Interviewer: The target is a DUF2267 domain-containing protein from Actinomycetes, possibly just one domain of it: MRQTHPPDFEHAIHSANIWLKAVCEALGTEDRHLAHRVLRTWLHTLRDRVTVDVAAHFAAQLPELLRGAYYDGWNPSTVPVKYDREAYVNRFVQEAKVSAEDVPRIVPAVTAVVRAHVSPGQLESALEQLPHDIRTLLLQPTTA

The starting design is a 63-residue minibinder: MSEEEEAFRLEELAVENGDKEALEKFVELAYKIIRYEIKDDLIRELFWDVVGNVIRQFEERNQ

The predicted pose of the binder on its target:
Amino acid sequence: MRQTHPPDFEHAIHSANIWLKAVCEALGTEDRHLAHRVLRTWLHTLRDRVTVDVAAHFAAQLPELLRGAYYDGWNPSTVPVKYDREAYVNRFVQEAKVSAEDVPRIVPAVTAVVRAHVSPGQLESALEQLPHDIRTLLLQPTTA
Amino acid sequence: MSEEEEAFRLEELAVENGDKEALEKFVELAYKIIRYEIKDDLIRELFWDVVGNVIRQFEERNQ
């Protein structure tokens, strides 16, 4: 019996492209691969720091194709992964291939995109589980 | 039945029933769709992530 995930590839592609374009715009770039690496890293670091239940509830807010990227490599038996701010920044440097000095600009820009596309309650539930210094980094006011 | 509907059906059989033949057919159909019907290389990468998750779910349920 088919229930919750009827296939609609055109809609799935469109939804993913809306998010990727929004990230490109937030970063001031036309490089869609960079936007994807940054968004993927943002999603993975959040996924890995929250409890399994919160991670799953947050995932339900993502477009299908980005939900696939969110779950890739997830090991729920090891979460929450207790990373500090330095390790958090380093994941962006290594995985998104950005400079450490750009992370304070990039991270809140991605947060703003995510906030615009998901339920505020689901995002807040995930953010509440982050250490204060990491949550502060994600929620910095973006500069124009 | 559209290819999209068939892919979804095969995914359900593979993951929920542990049906290895369905998994193999799912991967074959997904390869066809991704290779020949999706033009954007980044979108192809996202679809491969979905395929990878289906395979992982099958393997975890059948260990």

Where do they meet?

Designer: Mostly along the binder's third helix, which lies across the target's F9, I13, L65 and L66, with target arginines R32 and R40 nearby. All structures and binding outcomes here are computed, and none has been measured. Each step is compared with the parent, the best design up to that point.

Interviewer: Is binding impaired by D49→I + N53→T?

Designer: Yes, severely, in the prediction. Binder D49 forms a salt bridge with target R40, and binder N53 rests against target Y71. Isoleucine cannot keep that charge pairing, and both new residues branch near the backbone, which helices tolerate less well. Either could matter, but the variant has no reliable modelled placement to inspect.

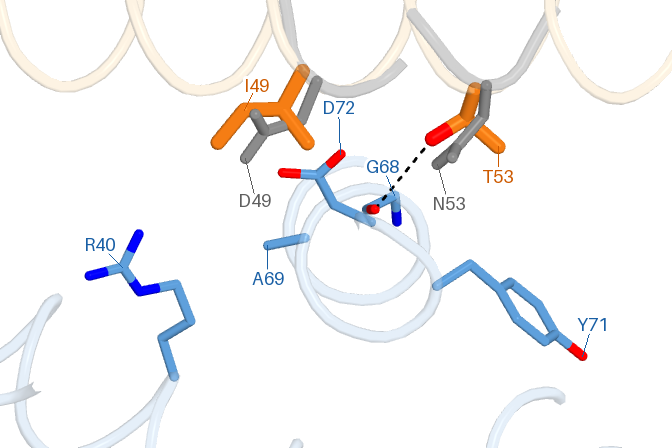
D49→I + N53→T near target R40, Y71 and D72, with old side chains gray, new ones orange and target residues blue. Only one of the repeated predictions is pictured each time, with dashes for its possible hydrogen bonds; the text goes by what most predictions agree on, which may be fewer bonds.

Interviewer: Tell me if E5→R + F47→H compromises binding.

Designer: Yes, predicted binding is badly compromised. Binder E5 has no consistent partner, whereas F47 nestles among the target's F9, I13 and L65. I suspect polar histidine suits that greasy patch poorly, though the new contacts are unresolved and the charge reversal may contribute.

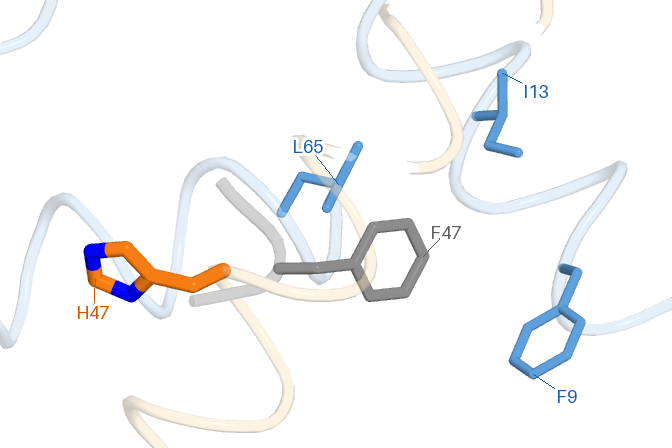
F47→H beside target F9, I13 and L65.

Interviewer: Up, down or flat: how does E4→Q + E45→G affect binding?

Designer: Down, as computed, with no dependable bound structure. Binder E4 lies along target P7, D8 and F9 and hydrogen-bonds to the F9 backbone, while binder E45 only grazes target H36. Glutamine might weaken that hydrogen bond, and glycine might loosen the third helix.

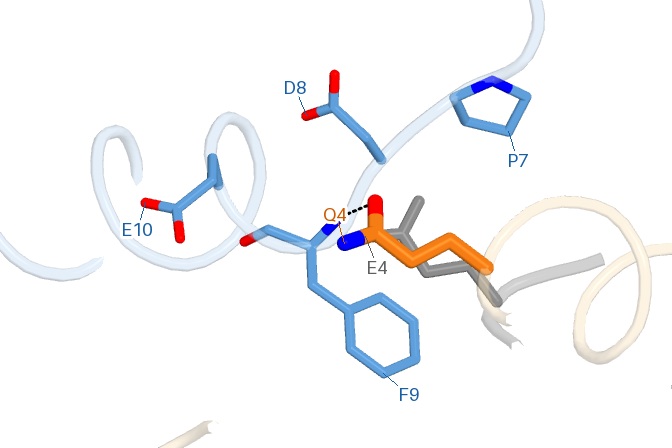
E4→Q beside target P7, D8 and F9.

Interviewer: Is E12→D + L42→V worse at binding than the parent?

Designer: No, they're predicted to be comparable. The smaller valine keeps leucine's contacts with target R32, H33 and H36 but no longer reaches L20. Meanwhile binder D12 gains a salt bridge to target R2, and binder E45 a hydrogen bond to target H36. Gains may offset the loss, or neither may matter much. The parent stays.

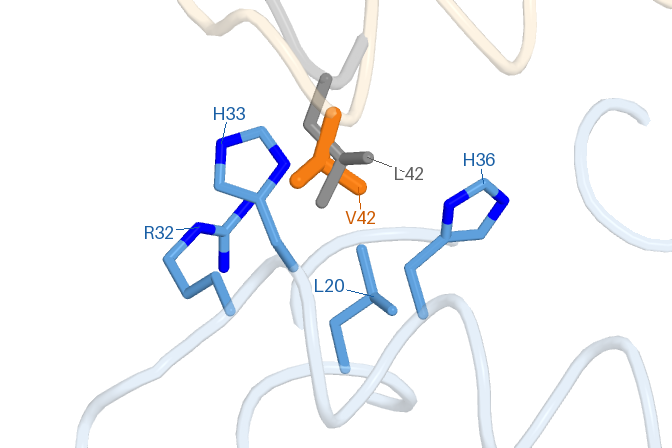
L42→V among target L20, R32, H33 and H36.

Interviewer: Assume I43→L + L46→F. Is binding predicted to drop?

Designer: Yes, steeply. Binder I43 touches target I13, and binder L46 fits against target H36, L65 and L66. Both replacements are hydrophobic, yet the complex becomes uncertain. Shape probably matters here, with phenylalanine perhaps too bulky, although the two effects can't be separated.

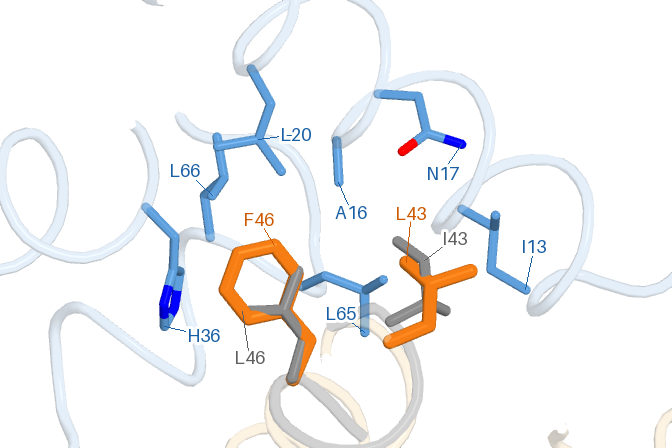
I43→L + L46→F near target I13, H36, L65 and L66.

Interviewer: Does E4→D + E12→D + D49→L impair binding?

Designer: Yes, it's predicted to, and the binder's position is unclear. The shorter aspartate at binder position 4 may not reach the backbone of target F9, and leucine at 49 cannot pair with target R40. E12→D appeared earlier without net harm, so I suspect it least.

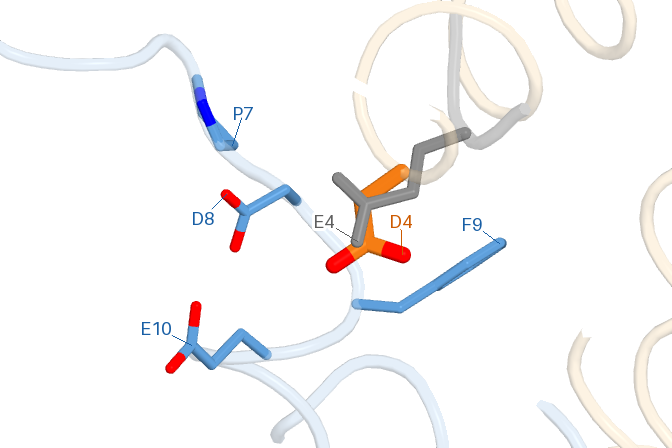
E4→D near target P7, D8 and F9.

Interviewer: Tell me whether E12→Q + D41→P compromises binding.

Designer: It does in the model. Binder E12 has no regular partner and D41 merely brushes target H33, so lost contacts explain little. Proline might disturb the start of the third helix, but there is no trustworthy structure to confirm it.

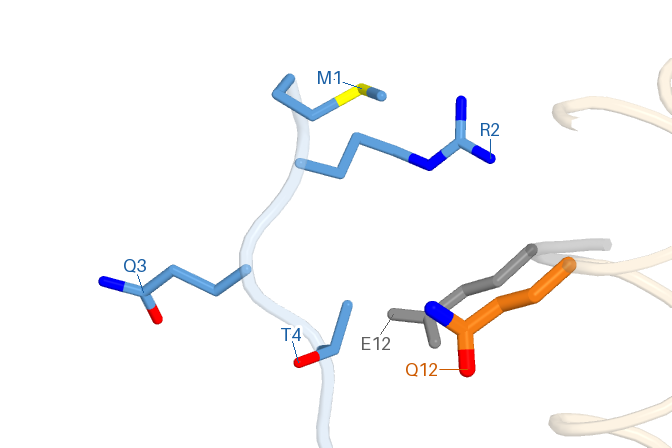
E12→Q near target M1, R2, Q3 and T4.

Interviewer: Up, down or flat for E12→D + D49→E?

Designer: Sharply down, by prediction, with no clear binding arrangement. Glutamate keeps the charge of binder D49 but is longer, which could misalign it with target R40 or bring it nearer the negative target D72. Since E12→D was tolerated in another pairing, I infer that length matters at 49.

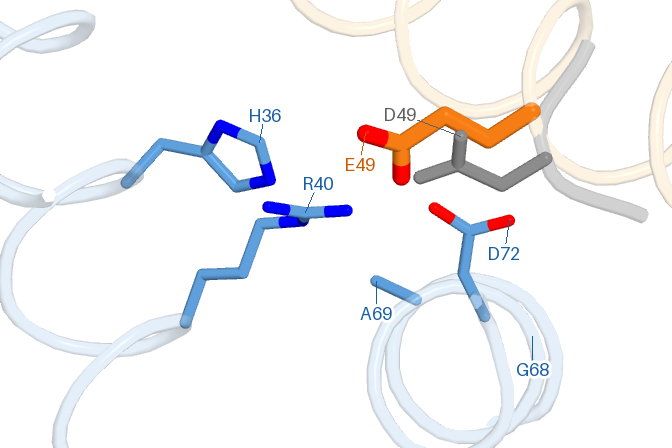
D49→E near target R40, A69 and D72.

Interviewer: Is N17→T + L42→I worse than the parent?

Designer: No, it's predicted to be better, and it becomes the parent. Binder position 17 has no steady contact either way. Like valine, I42 keeps target R32, H33 and H36 and gives up L20. Binder L46 loses target H36, while binder F8 picks up target P6. These shifts don't clearly explain the gain, but reaching L20 appears dispensable.

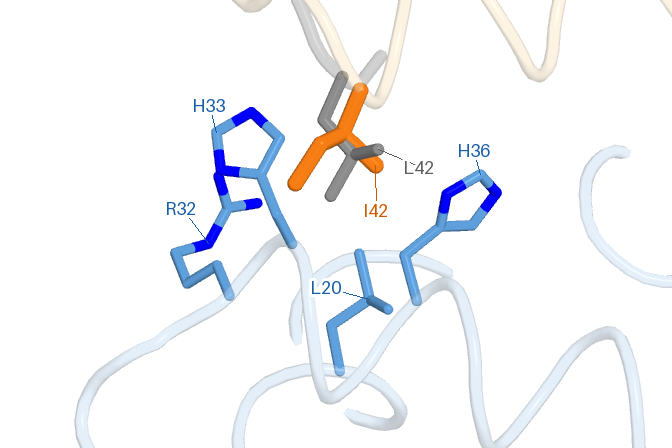
L42→I among target L20, R32, H33 and H36.

Interviewer: Suppose we introduce E5→D + F8→M + V15→A. Is binding expected to drop?

Designer: No, it's expected to stay about level, so the parent is kept. Binder position 5 nearly lets go of target P6, position 8 leaves target P6 and P7, and position 15 remains uninvolved. In exchange, binder E4 gains target H5 and P6, and binder I38 meets target F9. Contacts with this end of the target seem interchangeable.

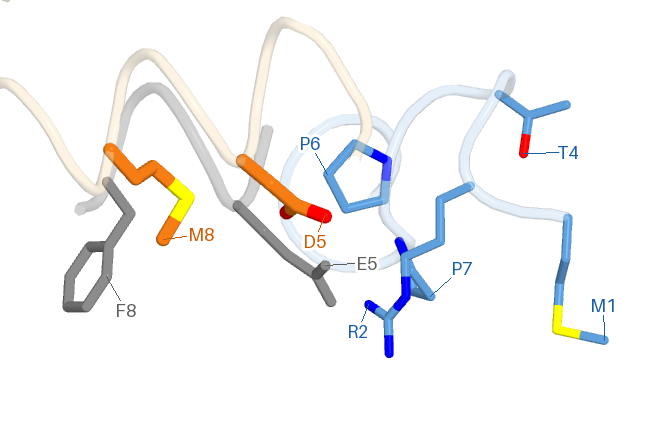
E5→D + F8→M near target P6 and P7.

Interviewer: Is binding impaired by V15→I + L46→Q?

Designer: Yes, heavily, according to the model, which can't settle on a complex. Binder V15 has no lasting target contact, but L46 sits against target L65 and L66. Glutamine would put a polar amide on those leucines, the likelier problem. Together with the phenylalanine variant, this suggests position 46 needs both the right shape and a nonpolar surface.

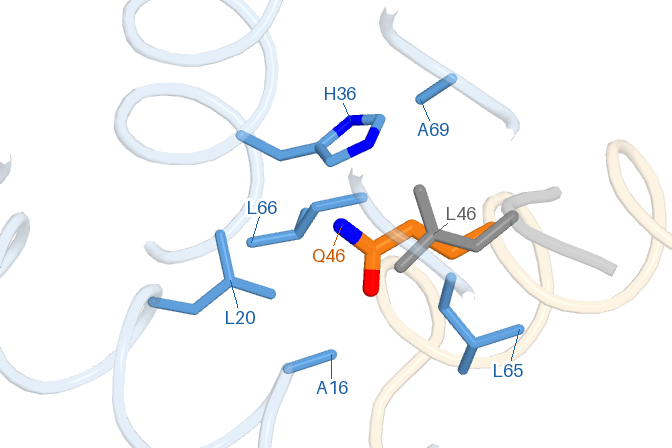
L46→Q facing target L65, L66 and A69.

Interviewer: Tell me if E5→D + N53→L compromises binding.

Designer: It doesn't; predicted binding strengthens, and both are carried forward. Binder L53 gives up asparagine's hydrogen bond to the backbone of target G68 but stays against Y71, whose ring plausibly suits a nonpolar neighbor. Binder positions 5 and 8 lose target P6. Elsewhere, binder I38 gains target F9, V50 gains target L65, and R56 hydrogen-bonds to the backbone of target W74. Leucine seems the likelier cause, though it isn't tested alone.

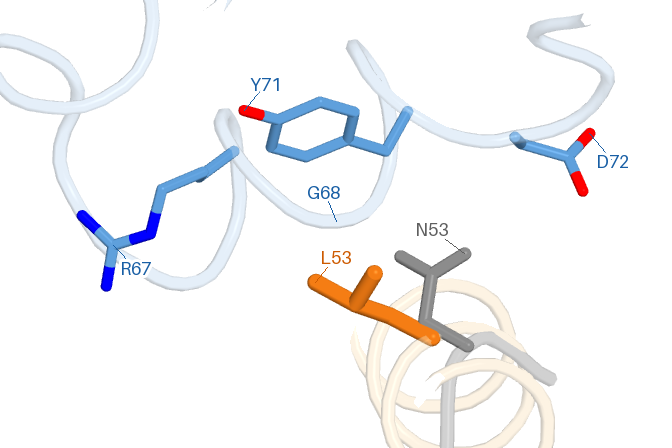
N53→L beside target G68 and Y71.

Interviewer: Up, down or flat with F8→M + F47→W + G52→K?

Designer: Up, as modelled, making this the new parent. Binder W47 keeps target F9 and L65, trading I13 for A12 and E64, so the larger ring seems to find room. Binder K52 forms a salt bridge with target D72 where glycine offered nothing, and lysine also favors a helix more. Binder position 8 moves from target T4 and F9 to D8. Any of these could contribute.

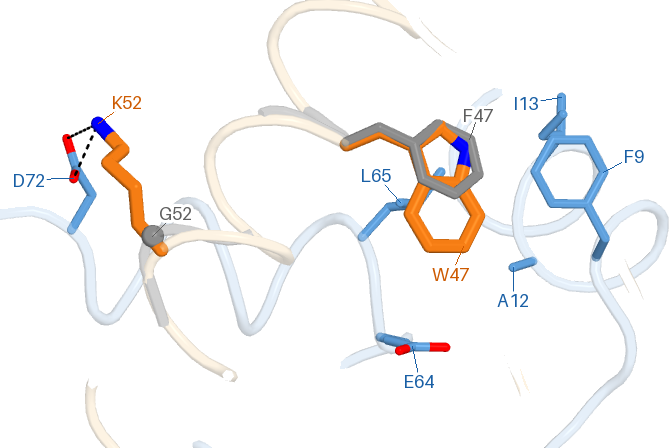
F47→W + G52→K with target F9, A12, E64, L65 and D72.

Interviewer: Does D41→S + V50→A bind worse than the parent?

Designer: Yes, it's computed to be worse. In this parent, binder D41 hydrogen-bonds to target H33, which serine hardly reaches. Binder V50 rests on target E64 and L65, whereas alanine only skims L65 and G68. Both smaller side chains probably leave the fit looser.

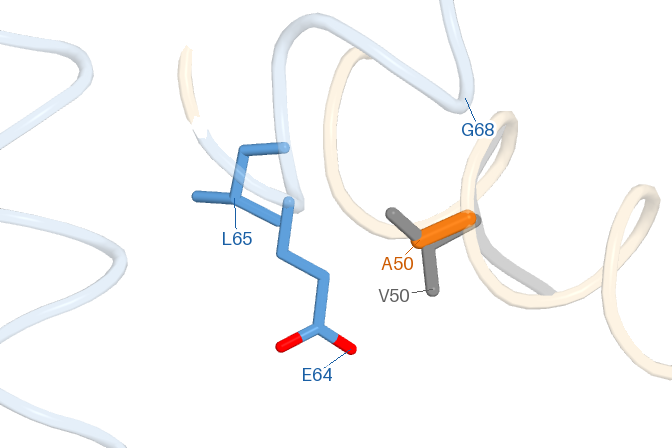
V50→A near target E64, L65 and G68.

Interviewer: Assume W47→Q + D49→S. Is binding predicted to fall?

Designer: Yes, it is. Binder Q47 still touches target F9 and L65 but loses A12 and E64. Binder S49 replaces an unfavorable like-charge approach to target D72 with a hydrogen bond, yet forfeits the R40 salt bridge and the A69 contact. That relief apparently doesn't cover the combined losses.

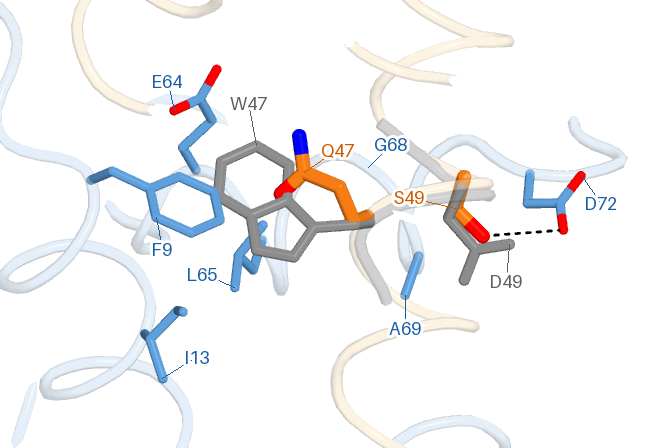
W47→Q + D49→S near target F9, E64, L65, A69 and D72.

Interviewer: Is binding impaired by R9→L + A30→G + Q57→M?

Designer: Yes, the prediction is weaker. None of these binder positions holds the target steadily in the parent. Binder L9 gains target P7, while binder W47 loses target A12. Glycine may destabilize the second helix and shift the fit, but the contacts alone don't settle it.

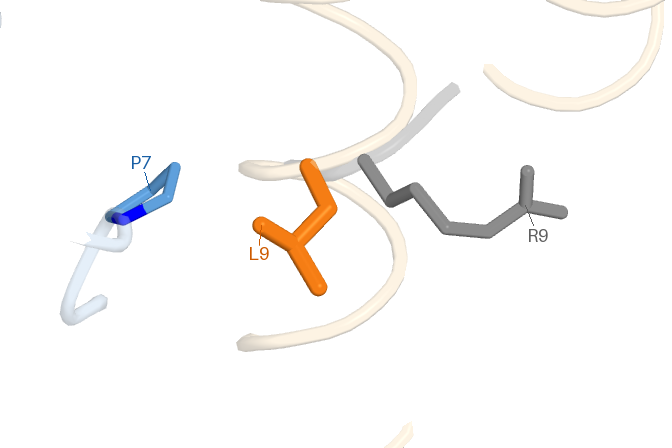
R9→L beside target P7.

Interviewer: Which design comes out best overall?

Designer: The one carrying E5→D + F8→M + N17→T + L42→I + F47→W + G52→K + N53→L. It has a confidently modelled interface and is predicted to bind far better than the start: MSEEDEAMRLEELAVETGDKEALEKFVELAYKIIRYEIKDDIIRELWWDVVKLVIRQFEERNQ

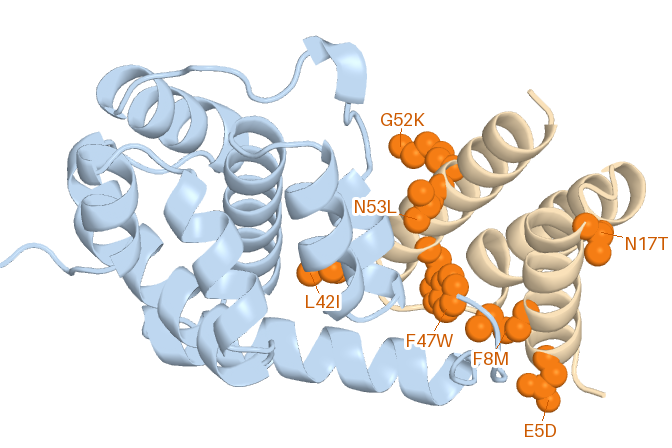
The final complex, with the target pale blue, the binder pale orange and side chains that differ from the start as orange spheres.

Interviewer: So what does this target want from a binder?

Designer: The predictions favor a helix with a closely fitted nonpolar face, bearing in mind that the substitutions always came in groups. That means leucine at binder position 46 against target L65 and L66, a large aromatic at 47 against target F9 and L65, and valine at 50. Isoleucines at 42 and 43 meet target H36 and I13 respectively, and leucine at 53 meets target Y71.

Around that face, they favor binder D49 paired with target R40, K52 with target D72, and D41 with target H33, plus E4 beside target F9. Binder D40 also pairs with target R32, though it is never varied. They argue against polar residues at 46 or 47, extra bulk at 46, trimming 50 and replacing D49, even with glutamate. New glycines or prolines in the helices also look risky.